How does a small helical protein grip a surface that mixes oily side chains, exposed backbone and charged groups? Nonpolar patches gain from being covered, while polar groups need new partners if they lose their water. The site here, on a DUF4911 domain-containing protein from Syntrophales, poses that problem to a 92-residue minibinder.

The target sequence is: MIKKWFKLKRNHIAPVQFIVEGYEGMATVSTIDSHSAIIQICIMPDFVQEIVCVMESLKNKYFLEEIKYY

The starting binder is: GRFSPEVKAVIREGSRKLREFIRAAHRAIRDNPFSPAKKAAIRRVVRNAVKAIAQIKMELVDGPMSAERLRRLFEDAMREARRDFARVLRRQ

Every structure and binding effect here comes from computation, with nothing measured. The binder's first two helices face the target's helical Phe18 and Ile19, its loop from Tyr23 to Met26, and its helix carrying Glu50 through Tyr62. Each round alters the working design, meaning the best so far.

Ala54, in the binder's second helix, hydrogen bonds through its backbone to the target's Tyr23. Does Ala54Met reduce how well the binder is predicted to hold on? Yes, the modelled hold is reduced. Methionine reaches the target's Val54, Ser57 and Leu58, but binder Val50 loses target Cys53, and binder Met58 loses target Tyr62. The extra bulk may push its neighbours off the surface, and alanine stays.

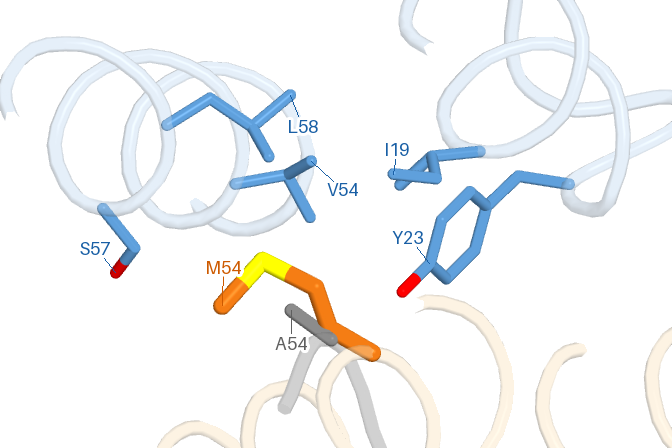
Ala54Met is shown with the old side chain in gray, the new in orange, and target residues including Tyr23, Val54 and Leu58 in blue. These views use one predicted model apiece and draw its polar contacts as dashes; only those that persist from model to model count as bonds in the text.

Ser15, in the binder's first helix, hydrogen bonds to the backbone of target Gly22. Does Ser15Ala cost us anything in predicted binding? No, computed binding holds about level. Alanine only grazes target Gly22 and Glu24, which suggests that the hydrogen bond is worth little. With no clear gain, serine remains.

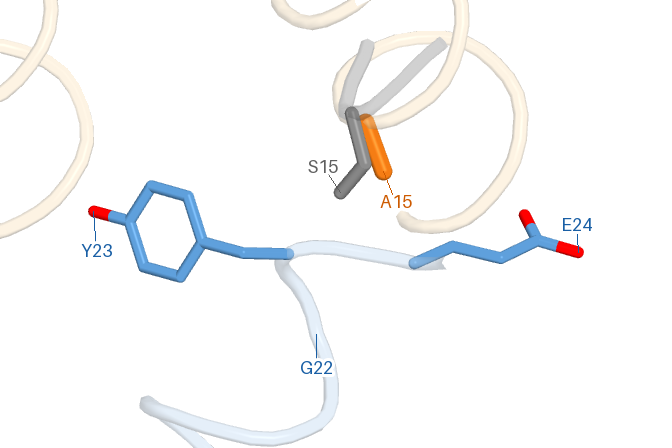
Ser15Ala appears beside target Gly22, Tyr23 and Glu24.

Is predicted binding worse or better with Ser15Lys, which replaces that same partner of target Gly22? It is predicted to be worse. Lysine rests on target Gly22 and forms a salt bridge with target Glu24, but binder Arg19 loses its hydrogen bond to that glutamate's backbone. An exposed salt bridge probably cannot repay the disturbance from a long side chain, and we discard it.

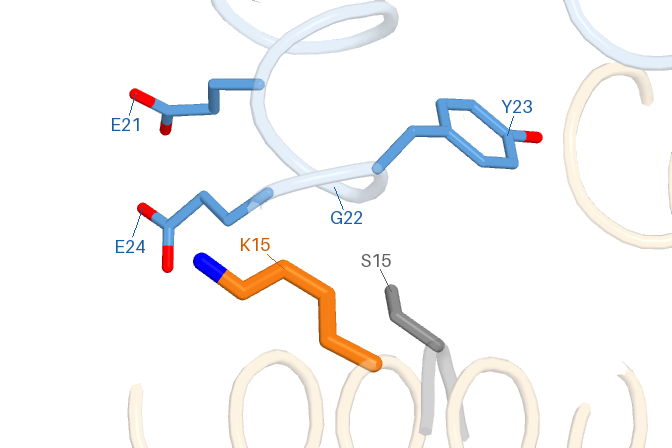
Ser15Lys is drawn with target Glu21 through Glu24.

In the binder's second helix, Val46 touches target Glu50 and Arg47 touches target Cys53. Relative to the working design, is Ser15Lys+Val46Gly+Arg47Phe modelled as a tighter or a looser binder? Looser, by prediction. Phenylalanine covers target Gln49, Glu50 and Cys53, but glycine makes no lasting contact, and binder Arg19 again loses its hydrogen bond. Lysine may be repeating its effect, and glycine can weaken a helix, though the causes cannot be separated.

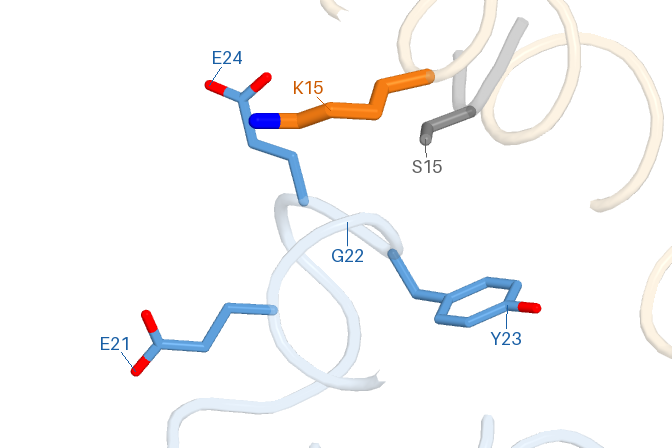
The Ser15Lys part of this combination is shown with target Glu21 through Glu24.

Binder Ile53, also in the second helix, leans on target Tyr23. Does Ile53Pro weaken the predicted hold? No, the computed hold is essentially unaffected. Proline still meets the tyrosine, and the first helix picks up contacts with the target's loop. Since proline usually strains a helix, gains and costs may cancel. We keep isoleucine.

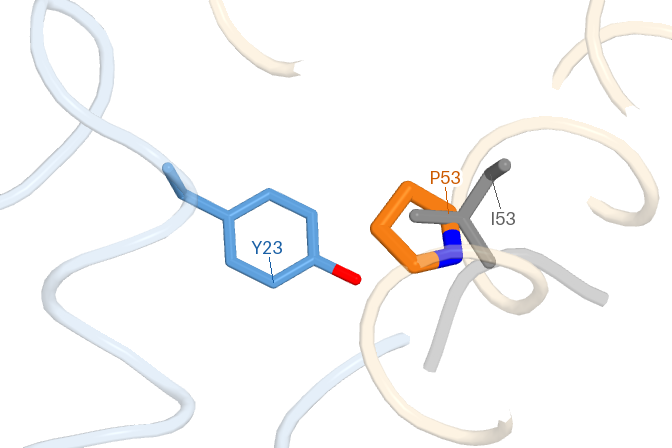
Ile53Pro is shown next to target Tyr23.

In the binder's first helix, Arg19 bonds to the backbone of target Glu24 and touches target Met26, while Ile22 nestles among the target's Met26, Phe47 and Glu50. In the second, Met58 lies against the target's Leu58, Lys61 and Tyr62. Does Arg19His+Ile22Lys+Met58Trp cost us any predicted binding? Yes, the computed loss is large. No reliable bound arrangement emerges, so there are no new contacts to read. A charge in an oily patch and an oversized ring are both plausible causes.

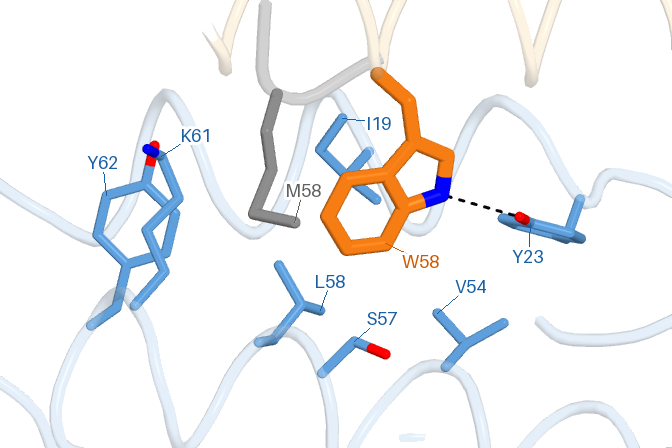
Met58Trp is drawn with target residues including Leu58, Lys61 and Tyr62.

Asp84, in the binder's third helix, has no lasting contact with the target. Is modelled binding worse or better with Asp84Glu? Neither, as the prediction hardly moves. Glutamate keeps the charge and also stays clear of the target, which probably explains why. Aspartate stays.

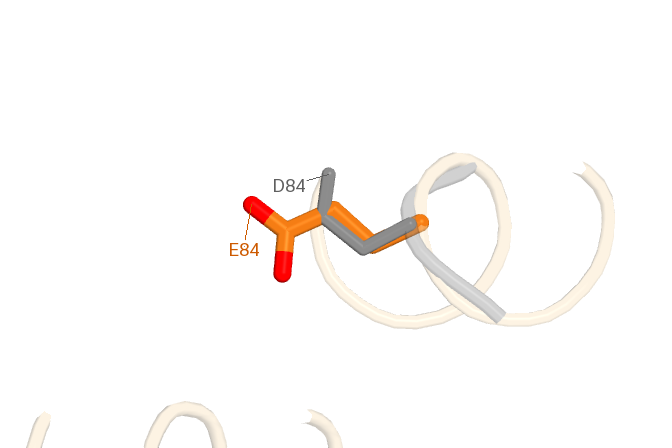
Asp84Glu is shown with no target residue near enough to draw.

Arg43, in the binder's second helix, just brushes target Gln49. Should we expect Arg43Lys to bind more tightly or more loosely? Neither, since predicted affinity roughly matches the working design. Lysine brushes the same residue, so this edge position seems to accept either positive side chain. Arginine remains.

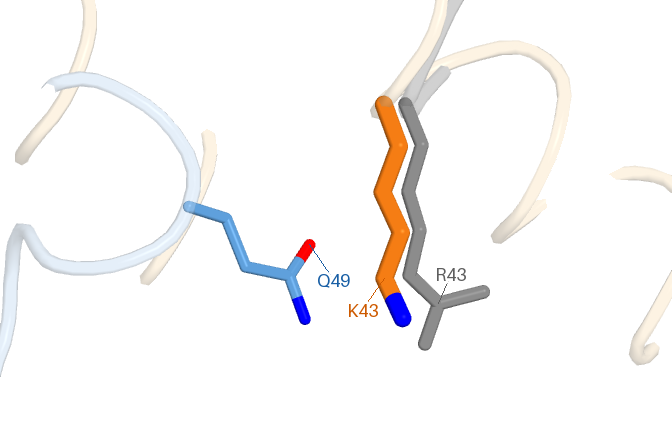
Arg43Lys appears beside target Gln49.

Return to binder Arg19 and Ile22, which share target Met26, and binder Ala54, bonded to target Tyr23. Does Arg19Glu+Ile22Thr+Ala54Gly reduce the modelled hold? Yes, the predicted hold falls sharply. Glutamate scarcely reaches target Glu24 and Gly25, threonine keeps target Met26 and Phe47 but loses Glu50, and glycine preserves the backbone bond. Placing an acid near the target's Glu24 may cause repulsion, although thinner packing and a more flexible helix could also contribute.

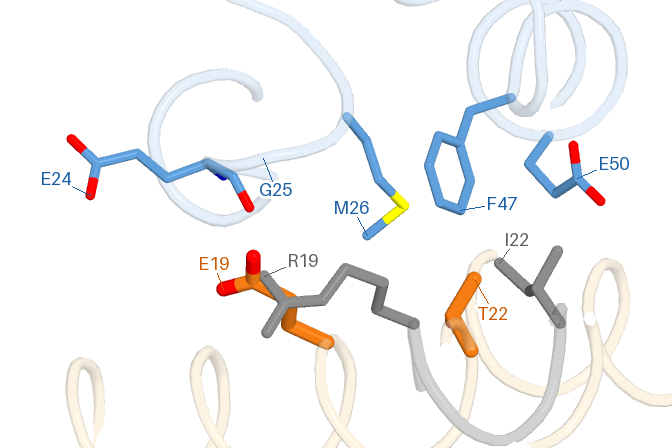
Ile22Thr and Arg19Glu are shown with target Glu24, Gly25, Met26, Phe47 and Glu50.

Phe3, in a binder loop, touches target Phe18. Binder Val50 fits against the target's Glu50, Cys53 and Val54, with its backbone bonded to target Tyr23. Does Phe3Tyr+Arg19Met+Val50Thr carry a cost in computed binding? Yes, predicted binding drops. Tyrosine keeps target Phe18 and methionine keeps target Met26, but the arginine's hydrogen bond is gone, and threonine retains only target Glu50. The losses at binder positions 19 and 50 are the likelier causes.

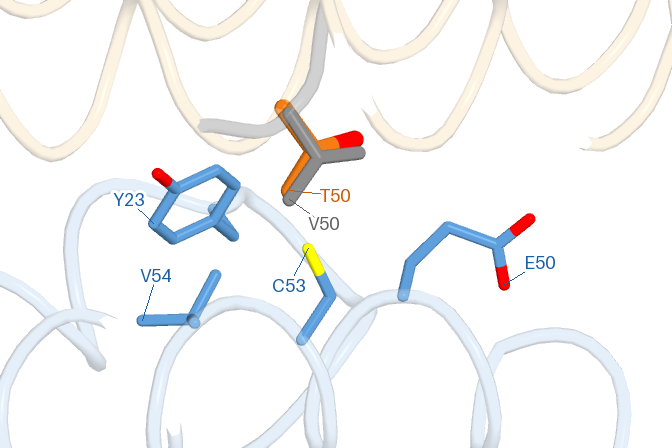
Val50Thr is drawn with target Tyr23, Glu50, Cys53 and Val54.

Arg23, in the binder's first helix, rests on target Phe47. Lys57, in the second, touches target Ile19 and bonds to the backbone of target Gly22. Is Arg23Met+Val50Lys+Lys57Leu predicted to be tighter or looser than the working design? Far looser, in the computation. The binder finds no dependable placement. Forcing a charge into the valine's snug site could explain that, but this round isolates none of the substitutions.

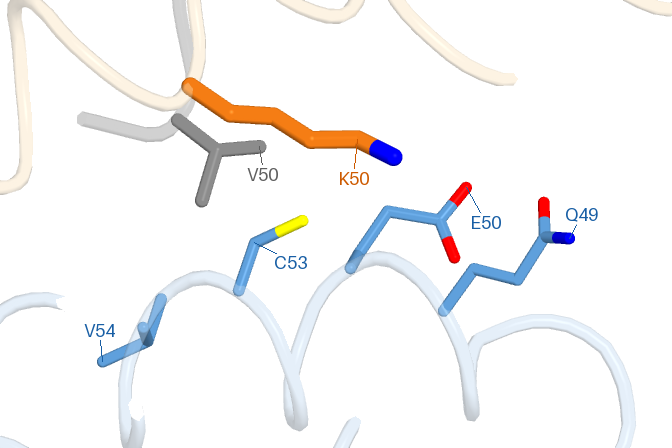
Val50Lys appears with target Gln49, Glu50, Cys53 and Val54.

Take binder Phe3 on target Phe18 again, with binder Val50 and Met58 along the target's helix. Does Phe3Tyr+Val50Phe+Met58Tyr reduce the expected hold? Yes, it is predicted to be much weaker. Again there is no trustworthy complex to inspect. Rigid rings may not fit where valine and flexible methionine sit.

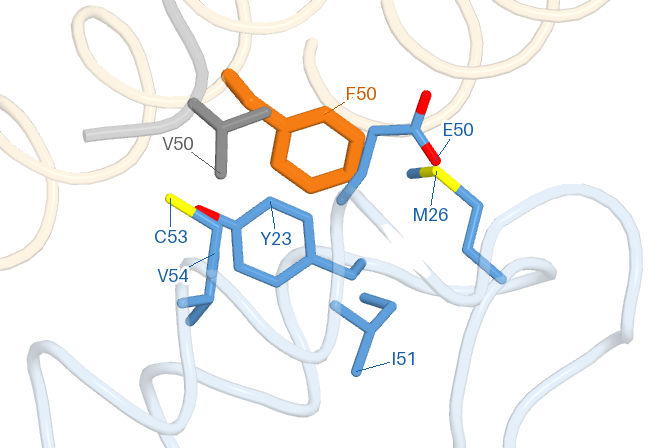
Val50Phe is shown with target residues including Tyr23, Met26, Cys53 and Val54.

Binder Ile22 and Arg23 both touch target Phe47, and Leu60, in the binder's second helix, touches target Phe18. Does Ile22Leu+Arg23Gln+Leu60Met cost us anything? Yes, some predicted binding is lost. Every new side chain keeps its predecessor's partners, so the contacts do not explain the result. The working design is still the starting sequence.

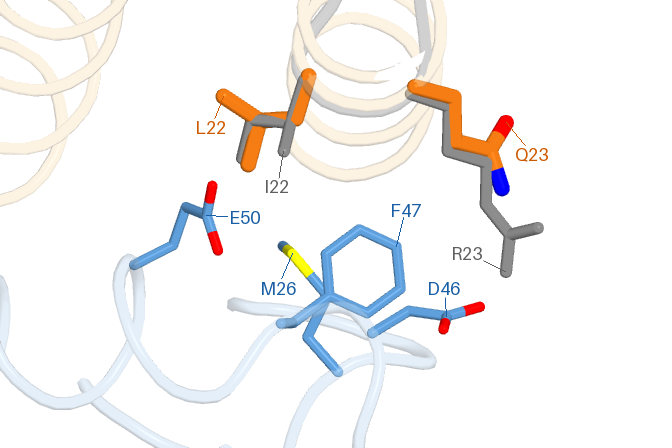
Ile22Leu and Arg23Gln are drawn with target Met26, Asp46, Phe47 and Glu50.

Arg12, in the binder's first helix, only skims target Glu24. Is computed binding worse or better with Arg12His? Neither, with the prediction about unchanged. Histidine hydrogen bonds to that glutamate, but an exposed bond may merely replace one with water. We retain arginine.

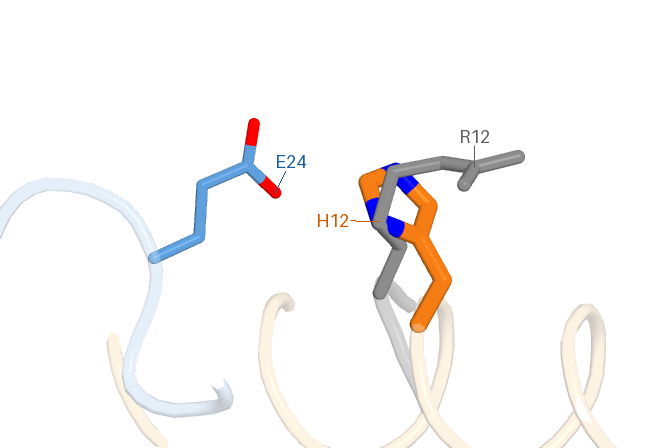
Arg12His appears beside target Glu24.

Binder Phe3 meets target Phe18, binder Ser15 bonds to target Gly22, and Lys51, in the binder's second helix, touches target Cys53. Is Phe3Tyr+Ser15Ala+Lys51Arg modelled as a tighter or a looser binder? Tighter, by prediction, and it becomes the working design. Tyrosine and arginine keep the old partners, while alanine settles against target Tyr23. Binder Arg12 now rests on target Glu24, and binder Arg19 on target Gly25. The first helix may fit the loop more closely, but Ser15Ala alone is neutral, so the credit belongs to the combination.

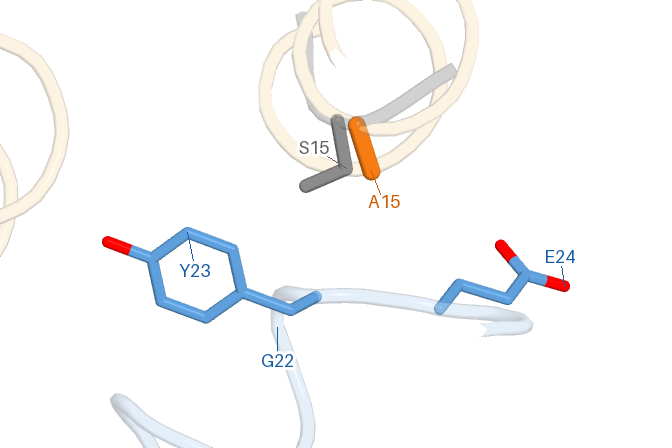
The Ser15Ala part of this combination is shown with target Gly22, Tyr23 and Glu24.

In this design, His26 of the binder's first helix hydrogen bonds to target Glu50 and the backbone of target Asp46. Binder Tyr3 touches target Phe18, and binder Arg47 touches target Cys53. Does Tyr3Phe+His26Ile+Arg47Val reduce the predicted hold? Yes, the modelled hold is greatly reduced. The binder shifts, with isoleucine on target Gly25 and Phe47, valine on target Glu50, and phenylalanine still on target Phe18. Binder Arg19 trades its bond to the backbone of target Glu24 for a salt bridge. The histidine's bonds may help position the binder, though that is not tested alone, and we reject the set.

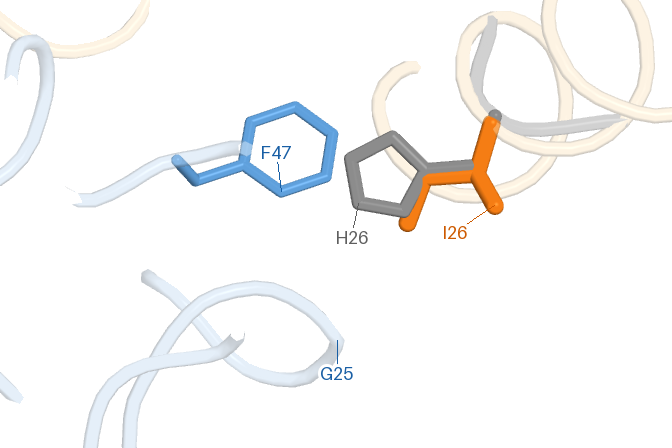
His26Ile is shown with target Gly25 and Phe47, the old binder laid onto the new pose.

Binder Lys57 now lies along target Ile19 and Tyr23, still bonded to the backbone of target Gly22. Does Lys57Leu cost us anything in modelled binding? No, it gains predicted binding, and we keep it. Leucine gives up the hydrogen bond and covers the target's Ile19, Gly22 and Tyr23, while the backbone of binder Val50 regains its bond to that tyrosine. Leucine probably suits this oily patch because it has no charge to strip of water. That also suggests its companions drive the loss in Arg23Met+Val50Lys+Lys57Leu.

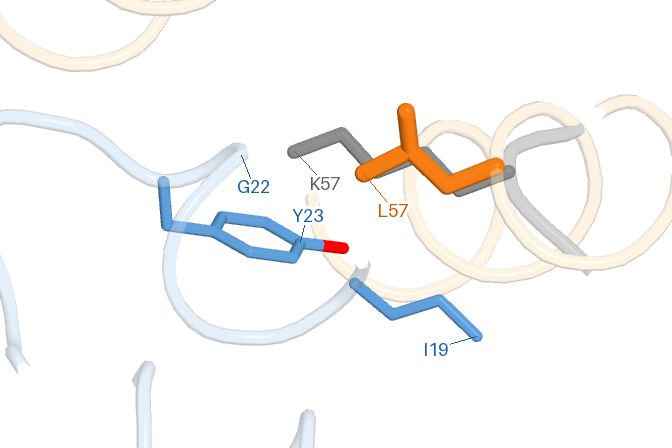
Lys57Leu is drawn with target Ile19, Gly22 and Tyr23.

The best design overall carries Phe3Tyr+Ser15Ala+Lys51Arg+Lys57Leu and is predicted to bind far better than the start, with a confidently modelled interface.

Its sequence is: GRYSPEVKAVIREGARKLREFIRAAHRAIRDNPFSPAKKAAIRRVVRNAVRAIAQILMELVDGPMSAERLRRLFEDAMREARRDFARVLRRQ

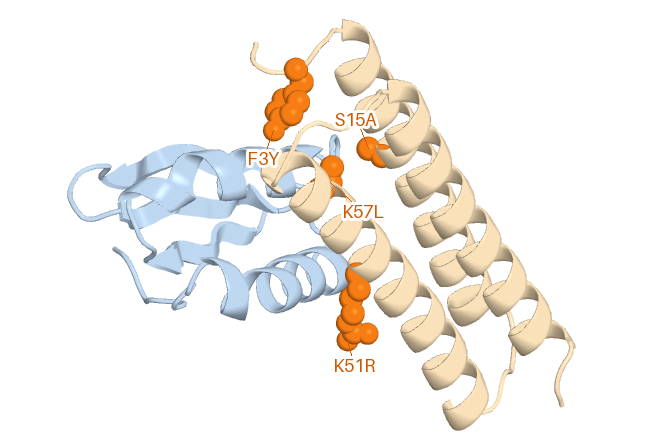
The final complex is shown with the target in pale blue, the binder in pale orange, and side chains that differ from the start as orange spheres.

So what does this target want? The predictions favor nonpolar cover for its Phe18, Ile19 and Tyr23, supplied by the binder's Tyr3, Ile11, Leu18, Ile53, Leu57, Leu60 and Val61, with the clearest evidence for Leu57. They favor small residues at binder positions 15 and 54, with Ala15 gaining in company with Tyr3 and Arg51. Mostly on the evidence of combined substitutions, they also favor keeping the binder's branched Ile22 and Val50, its flexible Met58, and the hydrogen bonds from its Arg19 and His26 to the target's Glu24 backbone and Glu50.

The predictions discourage long side chains at binder positions 15 and 54 and, less certainly, charged or polar groups at 22 and 50, rings at 50 and 58, and an acid at 19. They reward a new contact less reliably than one might expect, so always check what its neighbours lose.